Client: A phenylalanine sits on a helix near the end of my target, a post-transcriptional regulator from Lysinibacillus sphaericus, and my nanobody rests against it.

The target is: MQYEQLFEKIRPAIDSKIAEFKYFRYDAITAEELWRYCVEKKWRKKKVEQLRLYEVIATIFSVITI

The starting nanobody is: QVQLVESGGGVVQPGRSLRLSCAASGSISSIVIMGWYRQAPGKQRELVASIIILDGRTNYADSVKGRFTISRDNSKNTMYLQMNSLKPEDTAVYYCYALIVETIDSSDEEVYNYWGQGTQVTVSS

Folding the sequences together gives this model.
């Protein structure tokens, strides 16, 4: 998994977003699926380690569908 | 640094209520998420509820939805978890949690995770 250290540091943000998806009765997704989507689709043209961490967290909370 | 102190745990009968408190101190202006996790013996720690500080959005685990409510009192820097209709399966140590983003070395940022020491909630006849 790419950027695994960052993924683990912000796991609570990912957990919160997964809970949001379940609340709105979307298909269940895993933390790894949400993370992969962000890395591959949201940040594909960027060096993730150069992003502001606030931007990383904000992107996670902006995801509507995978 | 952030310090988190939980209180309000105890032993209660099924169907009763408890209110947990988490007082935050230190570098609290950098908190991005606050929330509650719980861990029962032999199980993995799980998210119970969270608040996104910037926009006030709240999230809940399916197992507590409709029964638990997370809230904040900004004037006291205190977060609460109102737990209603408690069930034996809610028995766990409850941990207050904060995720912090701080600026270091001018434009560099770092994530810090802080947990309280935990407060025991036991729901038993």
């Amino acid at each position: 998994m790419q950027y695994e250290q960052l993924f683990e540091k912000i796991r609570p943000a990912i957990d919160s977003k997964i809970a949001e998806f379940k609340y709105f009765r979307y298909d269940a997704i895993t933390a790894e699926e949400l993370w992969r989507y962000c890395v591959e689709k949201k940040w594909r043209k960027k060096k993730v380690e150069q992003l502001r961490l606030y931007e990383v967290i904000a992107t996670i909370f902006s995801v509507i569908t995978i | 640094q952030v310090q988190l102190v939980e209180s309000g745990g105890g032993v209660v009968q099924p169907g009763r209520s408890l209110r947990l408190s988490c007082a935050a101190s230190g570098s609290i202006s950098s908190i991005v998420i606050m929330g509650w996790y719980r861990q029962a013996p032999g199980k993995q720690r799980e998210l119970v509820a969270s608040i996104i500080i910037l926009d006030g959005r709240t999230n809940y685990a399916d197992s507590v939805k409709g029964r638990f409510t997370i809230s904040r009192d900004n004037s006291k820097n205190t977060m609460y978890l109102q737990m209603n209709s408690l069930k034996p399966e809610d028995t766990a140590v409850y941990y207050c949690y904060a995720l912090i983003v701080e600026t270091i070395d001018s434009s560099d940022e770092e994530v810090y995770n802080y947990w309280g020491q935990g407060t025991q909630v036991t729901v038993s006849s």

Consultant: That is target F61, numbering each chain sequentially rather than by an antibody scheme. Every structure and outcome here is inferred from a prediction model, not measured.

Client: Binder V32 in CDR1 touches target Y54 and I57. Binder R57 in CDR2 pairs with target E20, near the like-charged K17. How would V32->I + R57->W change the interaction?

Consultant: It is predicted to weaken it. No reliable pose emerges. Losing the salt bridge or adding bulk could be responsible, but the mutations aren't separated.

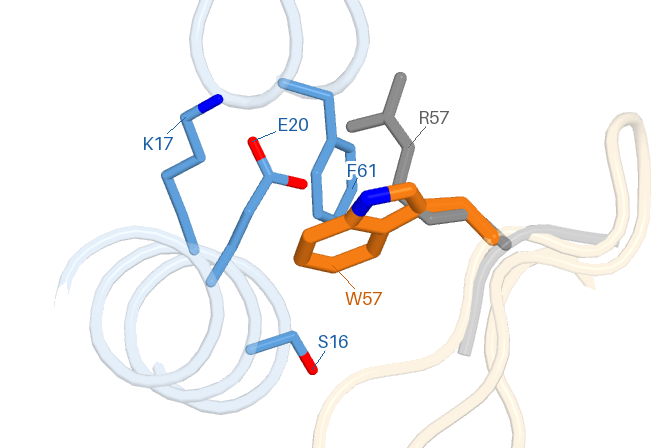
R57->W on the earlier pose near target S16, K17, E20 and F61, with the old side chain gray, the new orange and target residues blue. These views use one predicted model apiece and draw its polar contacts as dashes; a bond that most other predictions lack is treated as absent in the text.

Client: In CDR3, N113 hydrogen-bonds to the backbone of target K9. Should N113->E keep, gain or lose binding?

Consultant: It is expected to lose binding, and its placement is uncertain. Glutamate is longer and lacks the amide donor, which may matter in this starting arrangement.

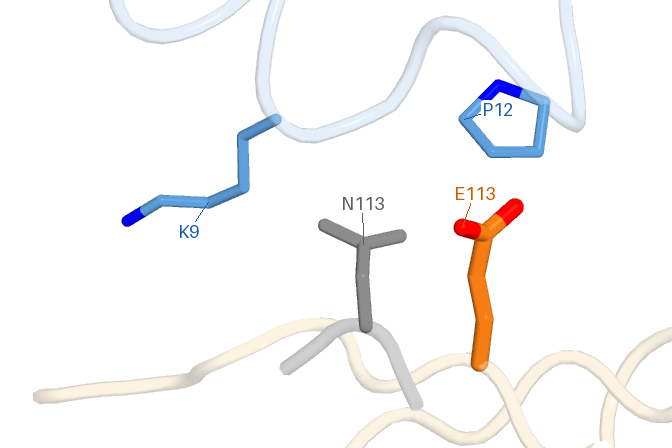
N113->E beside target K9 and P12.

Client: V111, also in CDR3, lies against target K9, I10 and L53. Is the binder improved by V111->N?

Consultant: It appears not; predicted binding worsens, with no dependable pose. A polar amide probably suits that greasy patch poorly.

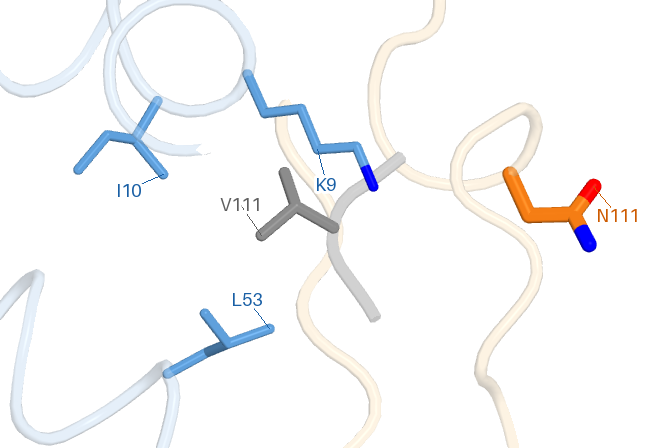
V111->N on the earlier pose, with target K9, I10 and L53.

Client: E109 in CDR3 touches target R52 and L53, forming a salt bridge with the first and a hydrogen bond to the second's backbone. With E109->V, would the complex be more or less stable?

Consultant: Less stable, the model says, and it cannot place the binder confidently. Valine's side chain can make neither polar link, which likely explains it.

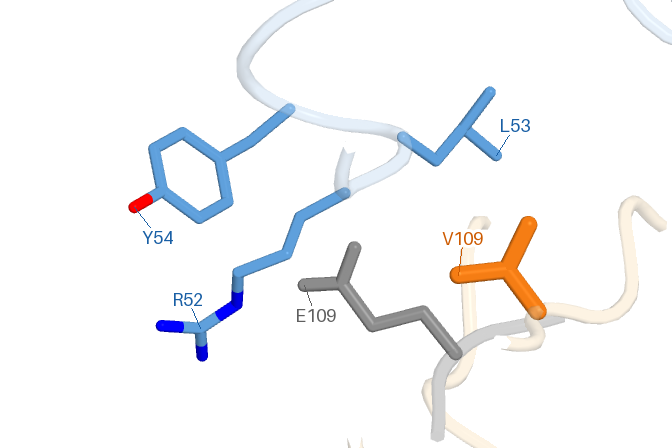
E109->V near target R52, L53 and Y54.

Client: L99 in CDR3 contacts target I10 and P12, while N113 holds the K9 backbone. Would swapping the incumbent for L99->F + N113->D improve our hit?

Consultant: No, a predicted setback, without a trustworthy pose. The ring may crowd the helix, or aspartate may miss the hydrogen bond.

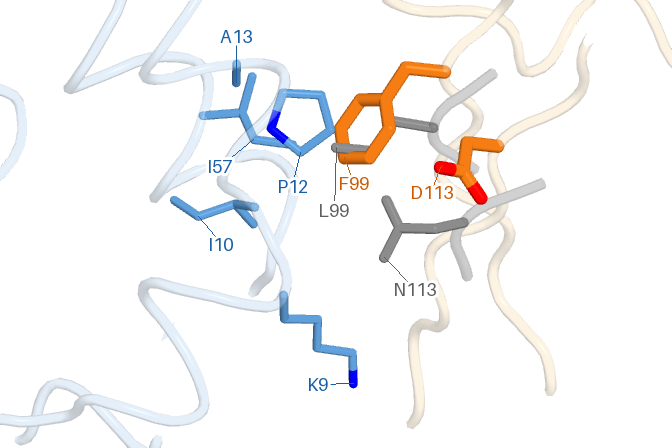
L99->F + N113->D with target K9, I10, P12, A13 and I57.

Client: Binder L54 in CDR2 leans on target Y54. If it carried L54->P, would binding get stronger?

Consultant: No, modelled binding stays about the same, so the starting design remains the incumbent. Proline makes no lasting contact, but binder R57 now meets target F61, perhaps compensating.

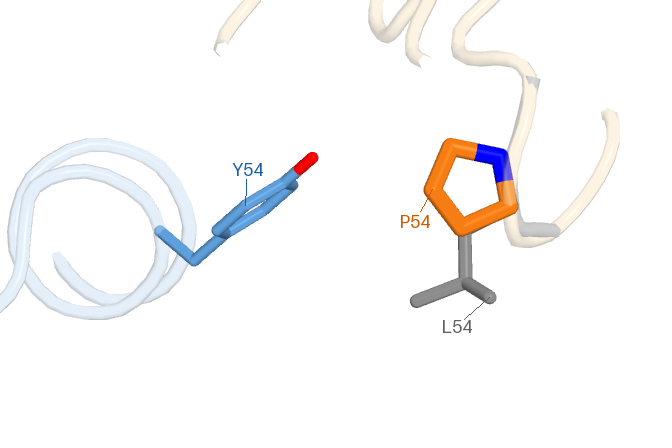
L54->P beside target Y54.

Client: How would L99->F + V111->G change things? The leucine touches target I10 and P12, the valine K9, I10 and L53.

Consultant: They are predicted to weaken the interaction, leaving the pose unresolved. Glycine gives up the valine's packing and may loosen the loop; phenylalanine's share is unclear.

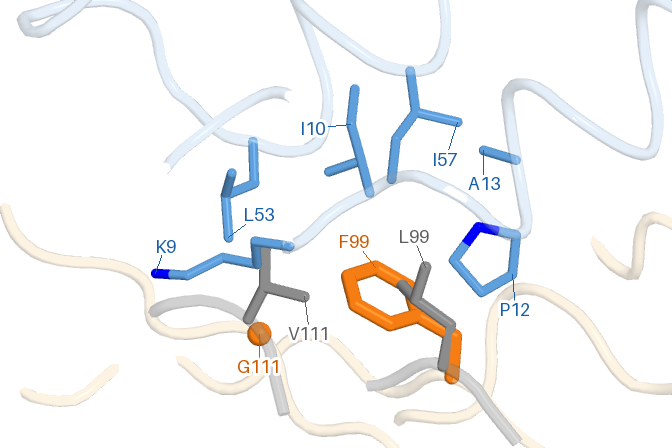
L99->F + V111->G with target K9, I10, P12, A13, L53 and I57.

Client: S30 in CDR1 has no steady contact, and V101 in CDR3 only grazes target L53, Y54 and I57. Does S30->R + V101->I keep, gain or lose binding?

Consultant: It is expected to gain binding and becomes the incumbent. I101 settles against all three residues, while R30 brushes target Y54. The extra carbon plausibly fills a hydrophobic gap, though neither mutation is tested alone.

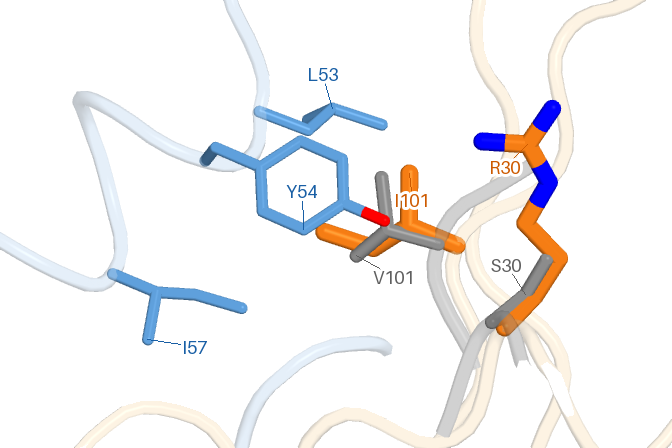
S30->R + V101->I with target L53, Y54 and I57.

Client: Binder R57 now bonds to the target F61 backbone as well as E20, and I101 covers L53, Y54 and I57. Is the binder improved by R57->N + I101->V?

Consultant: It appears not; predicted binding worsens sharply and no convincing pose remains. Both side chains shorten, so lost packing, lost polar links or both could explain it.

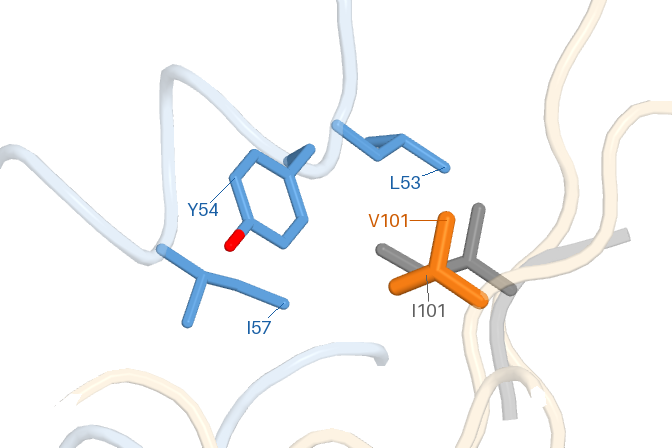
I101->V facing target L53, Y54 and I57.

Client: I52 in CDR2 rests on target F61, and V111 on K9, I10 and L53. With I52->M + V111->K, is the complex more or less stable?

Consultant: Much less stable in the prediction, with no settled pose. Lysine would put positive charge on a hydrophobic patch beside target K9, though methionine may contribute too.

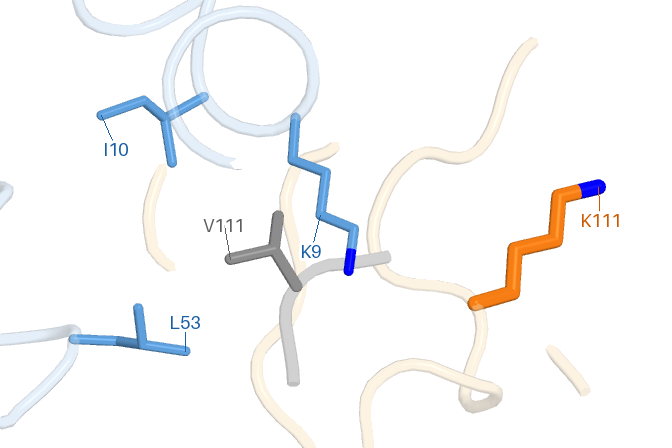
V111->K on the earlier pose, with target K9, I10 and L53.

Client: S106 in CDR3 makes no regular contact, and N113 still bonds to the target K9 backbone. Would swapping the incumbent for S106->D + N113->E improve our hit?

Consultant: Yes, a predicted improvement, and it takes over. D106 stays clear of the target and E113 skims P12, but the pose shifts. Binder R30 packs against target Y54, and framework R45 and E46 reach target Y23. Binder I33 leaves target A13, while Y37 and L47 leave target D15. N113->E alone hurts the starting design, so context evidently matters; the mutated residues' contacts don't explain the gain.

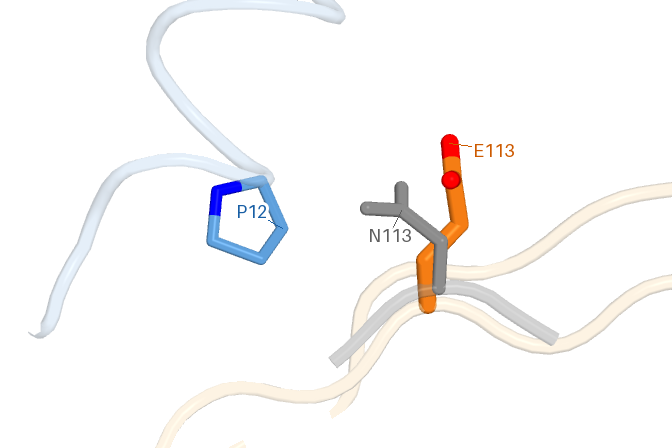
N113->E near target P12, with the old binder laid onto the new pose.

Client: I33 in CDR1 now touches just target F61. If the binder carried I33->Y, would binding get stronger?

Consultant: Yes, much stronger by prediction, making this the incumbent. Tyrosine lies against target S16, E20 and F61 and hydrogen-bonds to E20. Binder L54 also gains target I57, and E113 closes on P12. This single mutation probably works because the ring suits the phenylalanine while the hydroxyl serves the acid on the neighbouring helix.

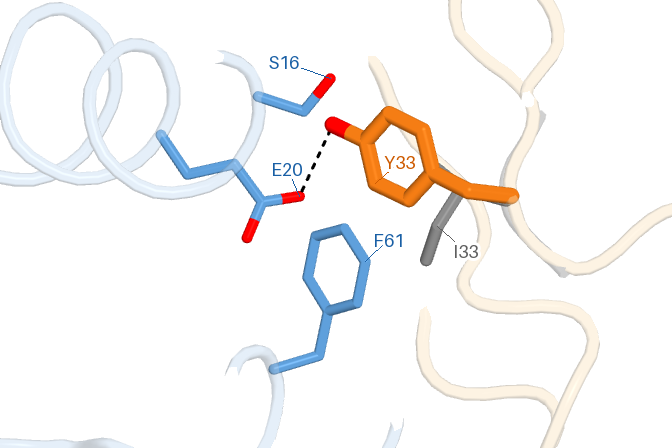
I33->Y with target S16, E20 and F61.

Client: I52 sits on target F61, and L99 now spans P12, A13 and F61. How would I52->S + L99->H change the interaction?

Consultant: It is predicted to weaken it greatly. S52 hardly reaches F61, and H99 trades F61 for a hydrogen bond to target S16. Binder Y97 loses its own bond to S16, and the new L54 and E113 contacts go. Uncovering F61 likely costs more than the polar link repays.

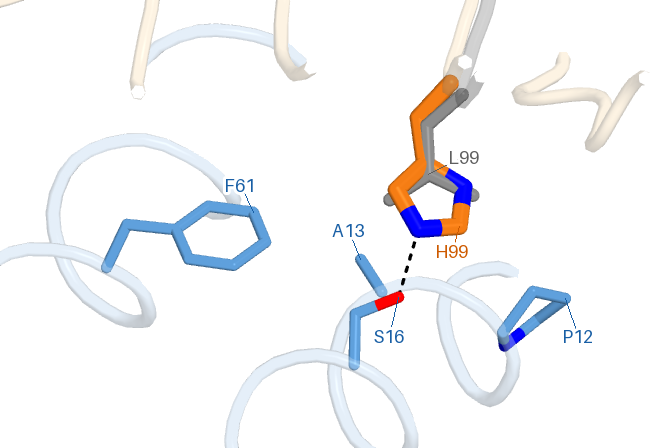
L99->H with target P12, A13, S16 and F61.

Client: N59 in CDR2 contacts target F24, and Y97 in CDR3 bonds to S16. Does N59->D + Y97->F keep, gain or lose binding?

Consultant: It is expected to lose a great deal, with no credible pose. Phenylalanine lacks the bonding hydroxyl, and aspartate puts charge beside an aromatic ring; either might be the cause.

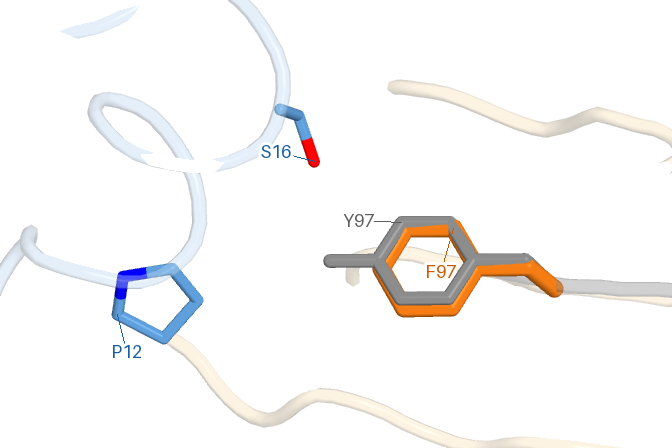
Y97->F on the earlier pose, near target P12 and S16.

Client: R30 lies on target Y54, and Y33 engages S16, E20 and F61. Is the binder improved by R30->S + Y33->I?

Consultant: It appears not; modelled binding falls steeply and the pose becomes uncertain. That fits tyrosine's earlier benefit, although removing arginine may add to the loss.

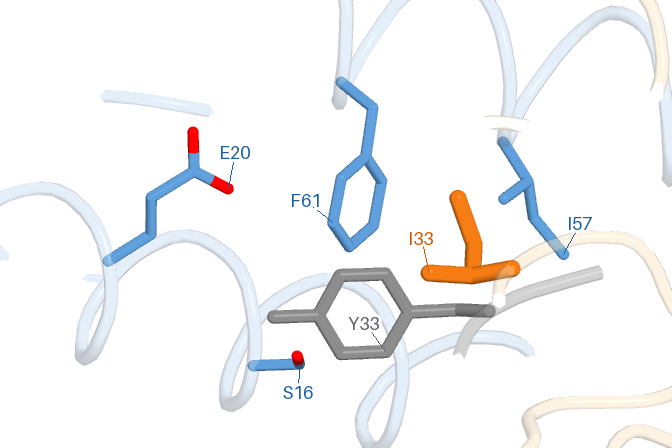
Y33->I with target S16, E20, I57 and F61.

Client: Binder R57 bonds to the target F61 backbone, and E113 touches P12. With R57->N + E113->N, is the complex more or less stable?

Consultant: About equally stable in the model, so the incumbent stays. N57 has no persistent contact, while N113 still meets P12. Neither charge seems essential in this pose.

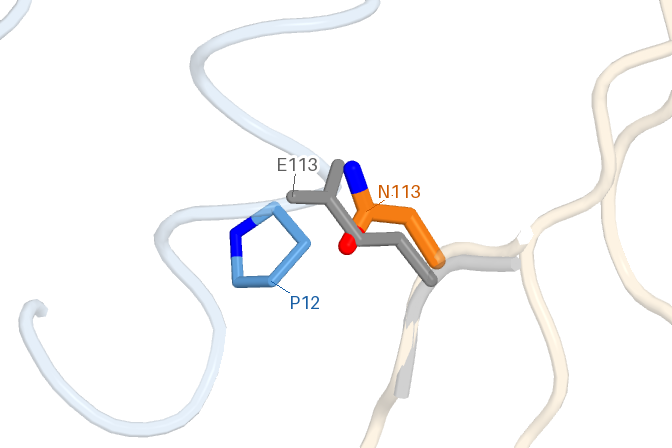
E113->N beside target P12.

Client: Which design comes out best?

Consultant: The one carrying S30->R + I33->Y + V101->I + S106->D + N113->E, with a confident modelled interface and far better predicted binding than the start.

Its sequence is: QVQLVESGGGVVQPGRSLRLSCAASGSISRIVYMGWYRQAPGKQRELVASIIILDGRTNYADSVKGRFTISRDNSKNTMYLQMNSLKPEDTAVYYCYALIIETIDDSDEEVYEYWGQGTQVTVSS

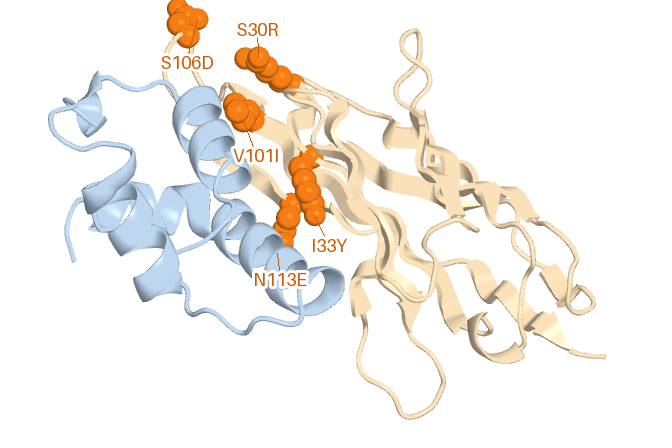
The final complex, with the target pale blue, the binder pale orange and side chains differing from the start as orange spheres.

Client: What does this target want from a binder?

Consultant: The predictions favor hydrophobic cover with well-placed polar links. The clearest preference is binder Y33, joining target F61 to E20. Around it, they favor aliphatic I52 and L99 on target F61, and I101 and V111 on the L53, Y54 and I57 patch, though the evidence for 52, 99 and 101 comes from paired mutations. They also favor an acid at binder 109 for target R52 and, less certainly, the Y97 hydroxyl for target S16. Binder D108 pairs with target K9, and framework L47 covers target Y23 and F24, but neither is varied.

Binder 57 and 113 look tolerant in the final pose, as does 54 in the starting one. The predictions argue against polar side chains at 111, removing the acid at 109, and shrinking the residues that cover F61.